Researcher: An asparagine sits among leucines and a valine on one helix of our target, an IDEAL domain-containing protein from Bacillaceae. What does a nanobody need there?

The target sequence is MTVNHGGSLGMNYFLSYINLILVSRNCSLKQARDLTMELFFKNNIDQYGKETYERFMEAYRELEQKEV

The starting nanobody, numbered sequentially along its chain, is DVQLVESGGGLVQAGGSLRLSCAASGFTFSDEALYWGRQAPGKGREWVSGILWSGDLTAYASSVKGRFTISRDNAKNTLYLQMNNLKPEDTALYYCVKLKDPYSIALGFVDDGFYWGQGTQVTVSS

A model of the two together, with the target as the first chain:
């Protein structure tokens, strides 16, 4: 389930992760964010370092900005 | 241009197995999540399975979990679906599917936010 590569954990990785959850769970974007925190980060923003969490939040904010 | 070409469908008896392939081009395959969808006769399109680029996260519809396995070979730009213990209700046109824009929100599997292949027919007889 979890991948810990510097190159594979950029913003595009988290865009894909969140979108997979959205498709598979038929849930809201907020729910997908929370599920990603649970499944990937184990509810710990420092699980894989500050930079990884920042890439995740950038992906979430981009999706949130485009939500109508 | 994005192209998704499915193959490997056919007629099979219940309990049998098939392996579907999707040859992909026109995008950076190794950077994309990919999906299988299907459409049974007289029904809408439904999601079957999805996989992240690294293969580290897979997801399945409850009706196929434990029987189907999604996989990918990034060196060959190919997506696979191994289908075991097939049932008559699995009869459908099976599609390889890609999100059109990774920065867009995926608000359901049936909208036009995805590229779909032409499909490969799977028919499971009793």
């Amino acid at each position: 389930m979890t991948v810990n590569h510097g190159g594979s954990l950029g913003m595009n990785y988290f865009l894909s992760y969140i979108n997979l959850i959205l498709v598979s769970r038929n849930c809201s974007l907020k729910q997908a964010r929370d599920l990603t925190m649970e499944l990937f980060f184990k509810n710990n923003i420092d699980q894989y370092g500050k930079e990884t969490y920042e890439r995740f939040m950038e992906a979430y904010r981009e999706l949130e900005q485009k939500e109508v | 241009d994005v192209q998704l070409v499915e193959s490997g469908g056919g007629l099979v008896q219940a309990g049998g197995s098939l392996r579907l392939s999707c040859a992909a081009s026109g995008f950076t395959f190794s950077d994309e999540a990919l999906y299988w969808g299907r459409q049974a006769p007289g029904k809408g399109r439904e999601w079957v399975s999805g996989i992240l680029w690294s293969g580290d996260l897979t997801a399945y519809a409850s009706s196929v979990k434990g029987r189907f396995t999604i996989s990918r070979d990034n060196a060959k730009n190919t997506l696979y679906l191994q289908m075991n213990n097939l049932k008559p209700e699995d009869t459908a046109l099976y599609y390889c599917v890609k999100l059109k824009d990774p920065y867009s929100i995926a608000l359901g599997f049936v909208d036009d936010g995805f590229y779909w292949g032409q499909g490969t027919q799977v028919t499971v007889s009793s």

Modeller: All the structures and binding outcomes here are computed, not measured. That asparagine, target N19, hydrogen-bonds to the backbone of binder A106 in CDR3. The binder's CDR2 covers target Y13, S16, Y17 and L20, while its framework W47 rests against target V23 and S24.

Researcher: With that design as the template, what do the CDR3 edits Y103L and A106L do?

Modeller: They are predicted to diminish binding. In the template, Y103 lies against target M11 and L15, and A106 against target N19. The variant cannot be placed reliably, so its contacts are unknown.

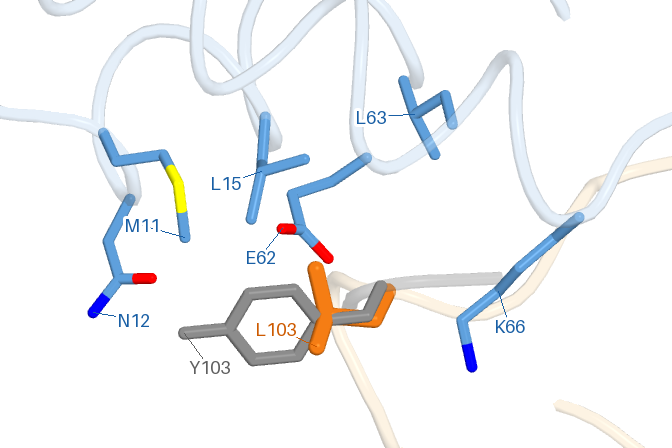
Y103L near target M11 and L15, with the old side chain gray, the new one orange and target residues blue. Throughout, dashed lines are the polar contacts of just the one model drawn; the text follows the consensus of the predictions, so the two can differ.

Researcher: What about L52F in CDR2 with F114Y in CDR3?

Modeller: The predicted effect is negative. L52 nestles among target Y13, S16, Y17 and L20, while F114 only grazes target V23. A ring at 52 may crowd the helix, but there is no dependable pose to confirm that.

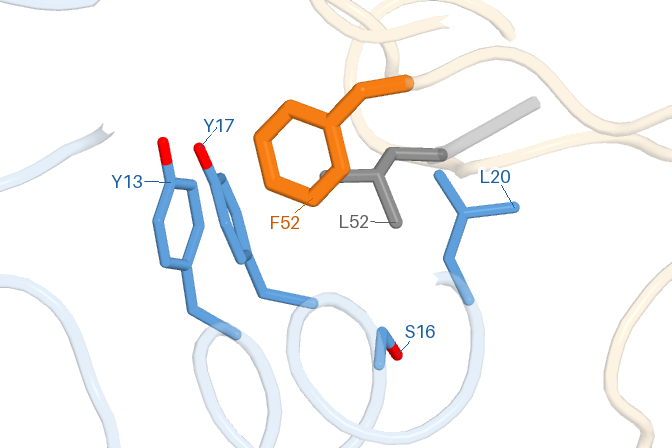
L52F beside target Y13, S16, Y17 and L20.

Researcher: And D56V in CDR2 with F109W in CDR3?

Modeller: That pair is predicted to be harmful. D56 touches target V3 and hydrogen-bonds to target Y13, and F109 meets target V23. The new arrangement is uncertain, though valine's side chain cannot make that hydrogen bond.

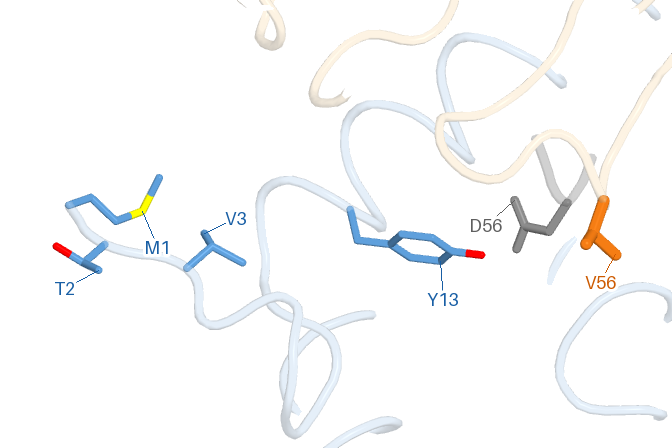
D56V near target V3 and Y13.

Researcher: How do D56F and A59S fare, both in CDR2?

Modeller: The variant is predicted to bind worse. Phenylalanine removes the carboxylate that bonds to target Y13, and serine adds polarity where A59 meets target L20. Either could matter, but no clear pose emerges.

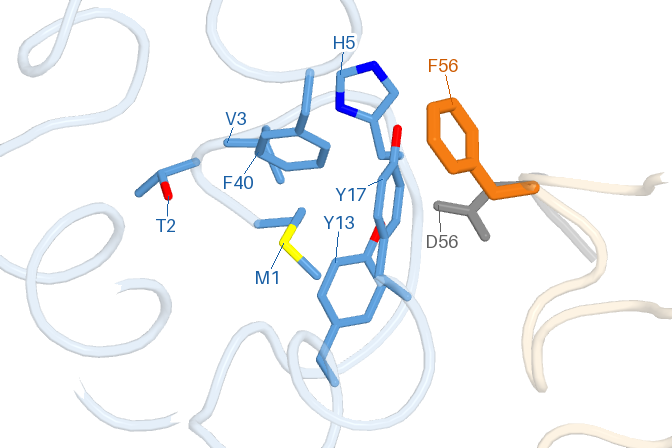
D56F near target V3, Y13 and Y17.

Researcher: Suppose Y35R in CDR1 comes with Y103I.

Modeller: The predicted effect is strongly negative. Y35 covers target L20 and V23, and Y103 covers target M11 and L15. Arginine's charge may suit that greasy surface poorly, although the new contacts are unresolved.

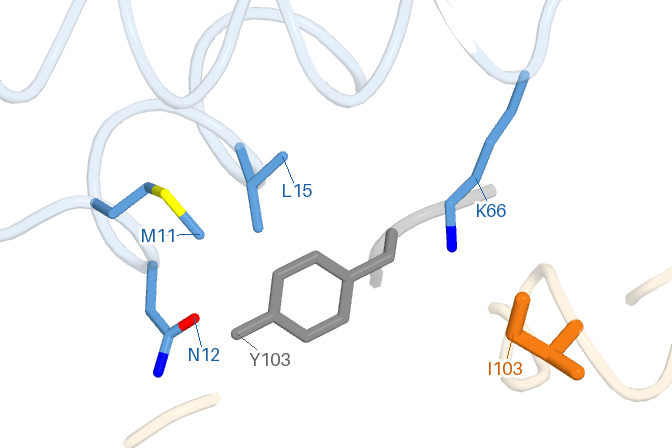
Y103I laid onto the template's pose, near target M11 and L15.

Researcher: What happens with D56I and, in CDR3, I105Y?

Modeller: They are predicted to diminish binding sharply. I105 fits among target L22, L29, L63 and E67, where tyrosine may be too bulky, and D56I removes the group bonding to target Y13. Without a trustworthy pose, both explanations are guesses.

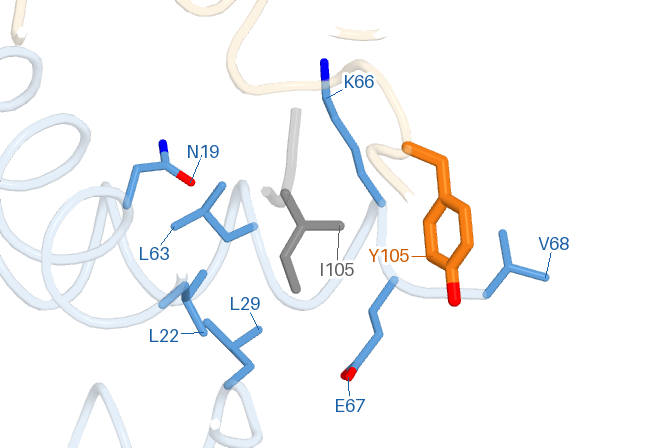
I105Y laid onto the template's pose, near target L22, L29, L63 and E67.

Researcher: And G50L in CDR2 with A106F?

Modeller: This variant is predicted to bind far worse. G50 skims target L20, and A106 sits against target N19. Enlarging both might hold the proteins apart, but the variant's placement is uncertain.

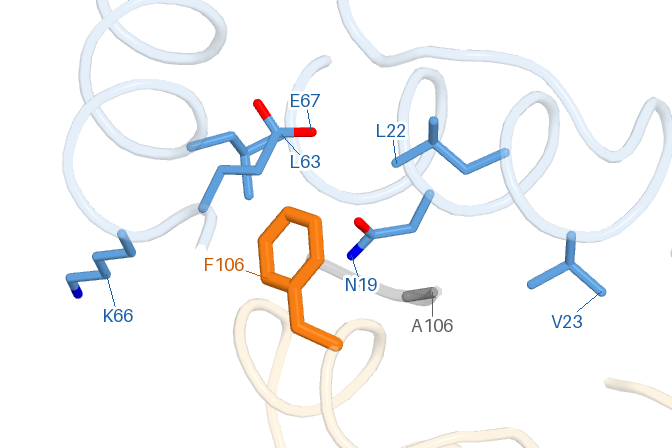
A106F near target N19, L22 and V23.

Researcher: What about two tyrosines in CDR2, L52Y and W53Y?

Modeller: They are predicted to be harmful. L52 lies along the target helix from Y13 to L20, and W53 covers target S8, N12 and Y13. Tyrosines may match those shapes less well, though no reliable structure shows how.

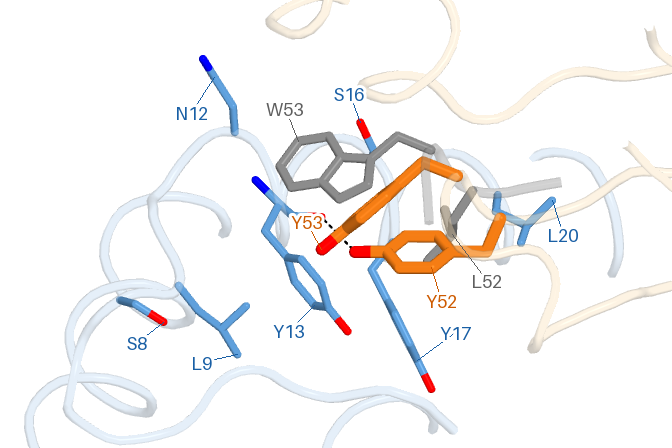
L52Y and W53Y near target N12, Y13, S16 and L20.

Researcher: How about A33D in CDR1 with A106M?

Modeller: Together they are predicted to boost binding greatly, and the variant becomes the template. A33 hardly reached target S16, whereas D33 hydrogen-bonds to it. M106 trades alanine's contacts with target N19 for target L63, K66 and E67. The pose shifts: W53 also bonds to target S16, Y103 leaves target M11 and gains L63, and Y35 and L52 lose target L20 and Y17 respectively. A polar partner for the serine and a flexible nonpolar chain on the other helix may both help, but neither edit is isolated.

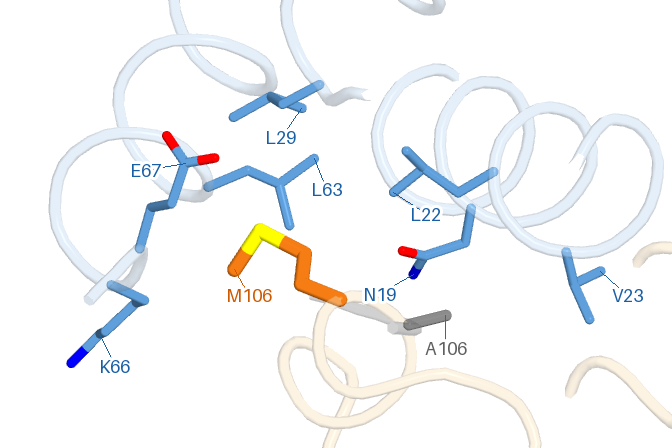
A106M near target N19, L63, K66 and E67.

Researcher: On that template, what do L52I and the CDR3 edit L107R do?

Modeller: The predicted effect is positive, so both join the template. I52 keeps target Y13 and S16 but gives up target L20. Neither residue at 107 holds a steady contact, and M106 loses target E67. The contacts don't explain the gain.

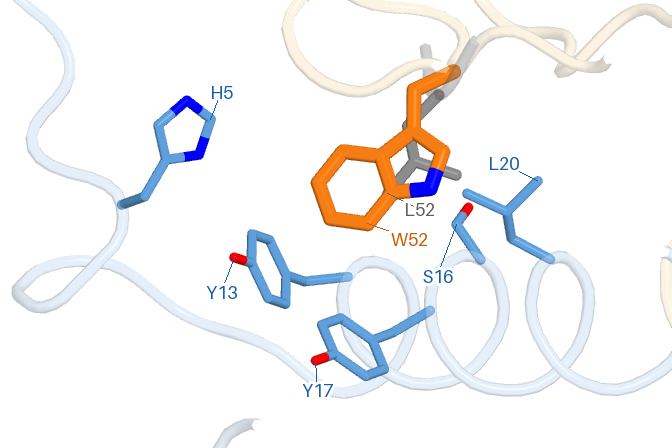
L52W beside target Y13, S16, Y17 and L20.

Researcher: Before those edits join it, how does the template with just A33D and A106M respond to L52W and the CDR3 edit P102I?

Modeller: That pair is predicted to be very harmful and is not kept. I102 preserves proline's backbone bond to target N19 and adds target L15, while W52 exchanges target L20 for Y17. However, W53 loses its packing against target Y13 and its bond to target S16, suggesting that the larger neighbour displaces it. The template therefore goes forward with L52I and L107R.

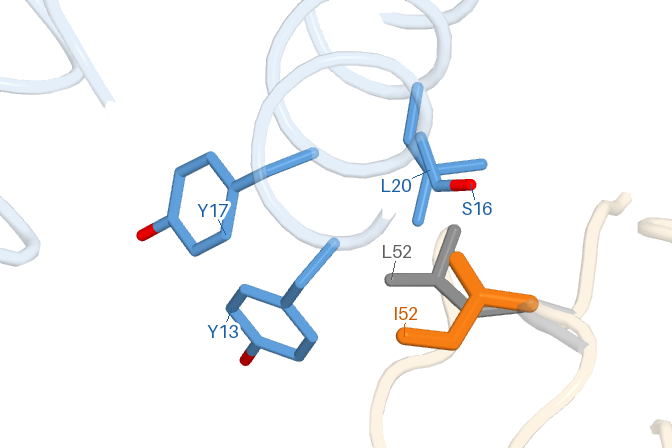
L52I beside target Y13, S16, Y17 and L20.

Researcher: What about S104T and I105S in CDR3?

Modeller: They are predicted to be harmless, but bring no gain and are not kept. T104 reaches target K66 and V68, where serine had no steady partner. S105 exchanges target N19, L22 and V23 for L63. As the pose shifts, Y103 loses its hold on target E62, L63 and K66, perhaps offset by Y35 settling onto target L20 and V23.

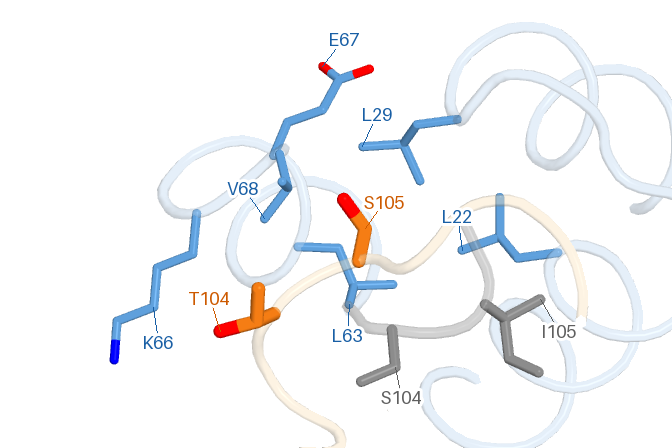
I105S and S104T near target L63, K66 and V68, with the old binder laid onto the new pose.

Researcher: And I52S with M106A?

Modeller: The predicted effect is about neutral, and the template stays. Both shorter side chains make only glancing contact, loosening target Y13 and S16 from position 52 and target L63 and K66 from 106. L57 gains target Y13 and R107 gains target E67, which may compensate.

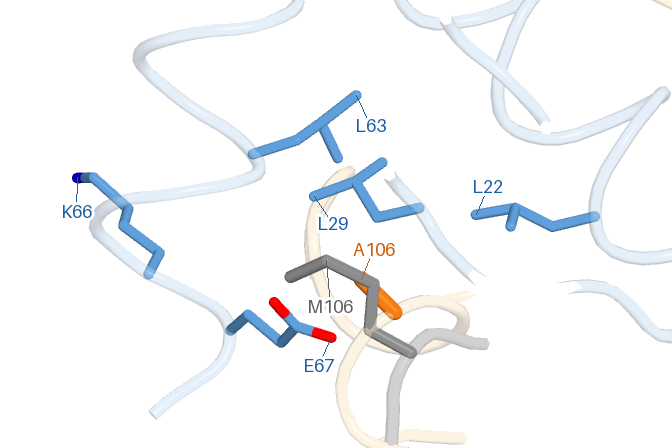
M106A near target L63, K66 and E67.

Researcher: What follows from D33S with I52E?

Modeller: They are predicted to diminish binding greatly. S33 still hydrogen-bonds to target S16, but E52 leaves target Y13 for Y17 and L20, plausibly a poor setting for a charge. The pose shifts, breaking the bonds from W53 to target S16 and from Y103 to target E62.

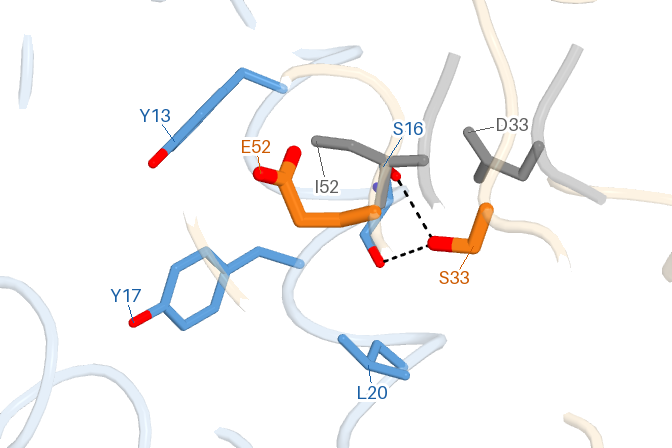
I52E and D33S near target S16, Y17 and L20.

Researcher: How does I52L fare alongside D56V?

Modeller: The variant is predicted to bind much worse. L52 exchanges target Y13 for L20, and V56 meets target M1 where aspartate brushed target Y13. Less coverage of that tyrosine may contribute, but these small changes hardly explain so large a drop.

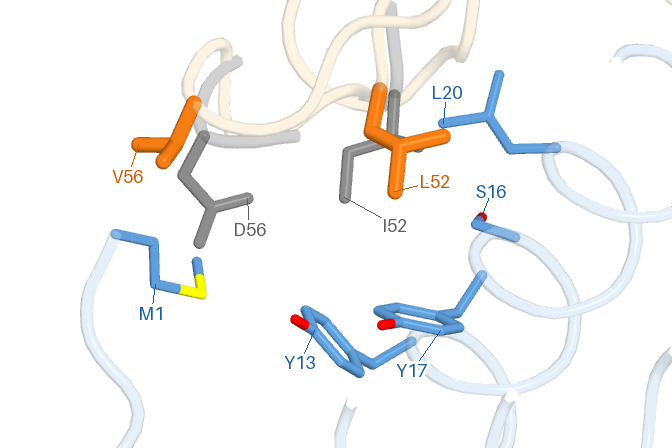
I52L and D56V near target M1, Y13 and L20.

Researcher: What about G50V with Y103M?

Modeller: The predicted effect is negative. V50 makes fuller contact with target L20 than glycine does. M103 keeps target K66 but loses tyrosine's packing against target L63 and its hydrogen bond to target E62, which may be the cost.

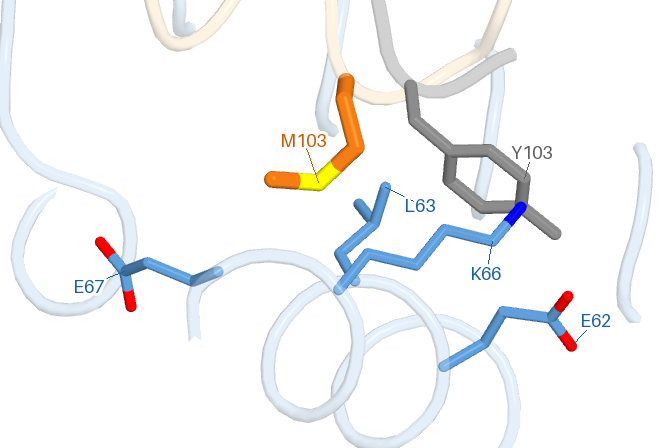
Y103M near target E62, L63 and K66.

Researcher: And G50V with Y103E?

Modeller: This pair is predicted to leave binding about unchanged, so the template stays. V50 again meets target L20, while E103 gives up target E62 and L63 but forms a salt bridge with target K66. Only position 103 differs from the previous trial, so glutamate is favored over methionine here, probably through that charge pairing.

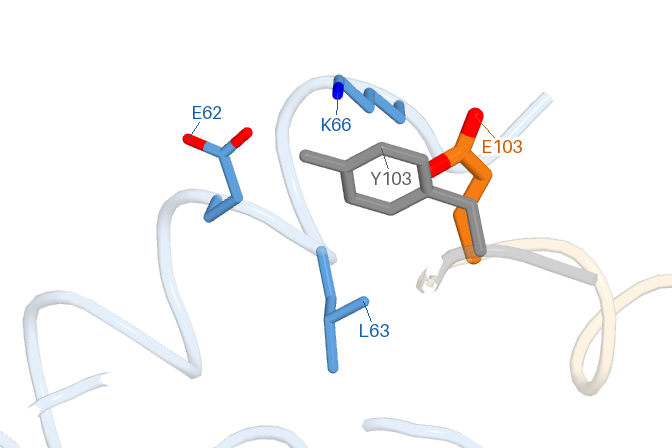
Y103E near target E62, L63 and K66.

Researcher: Which design is best overall?

Modeller: The one carrying A33D, L52I, A106M and L107R. It is predicted to bind far better than the start, with moderate confidence in its interface. Its sequence is DVQLVESGGGLVQAGGSLRLSCAASGFTFSDEDLYWGRQAPGKGREWVSGIIWSGDLTAYASSVKGRFTISRDNAKNTLYLQMNNLKPEDTALYYCVKLKDPYSIMRGFVDDGFYWGQGTQVTVSS

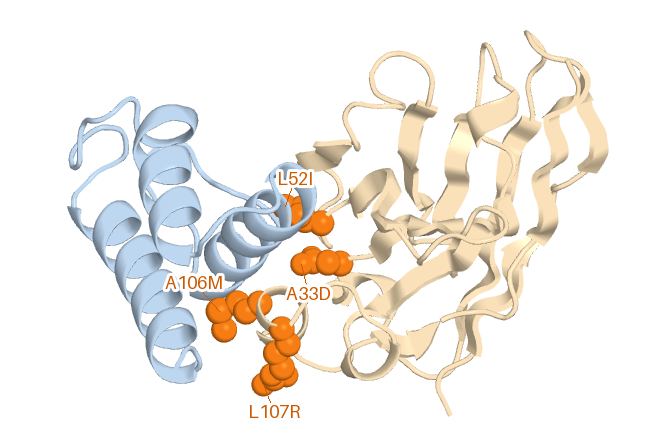
The final complex, with the target pale blue, the binder pale orange and the changed side chains as orange spheres.

Researcher: So what does this target want from a binder?

Modeller: The predictions favor hydrogen bonds set within nonpolar packing. Binder D33 and W53 bond to target S16, and the binder's P102 backbone bonds to target N19. Around them, binder W47, I52, L57, A59 and I105 cover the target helix from Y13 to S24. Near target E62, L63 and K66, binder position 103 does best with a polar partner, tyrosine or glutamate. Binder M106 adds packing there, although alanine is tolerated alongside I52S.

They disfavor aromatic or acidic side chains at binder position 52, and hydrophobic replacements for binder D56. Those edits always come paired with another, so each warning is a pattern rather than an isolated effect.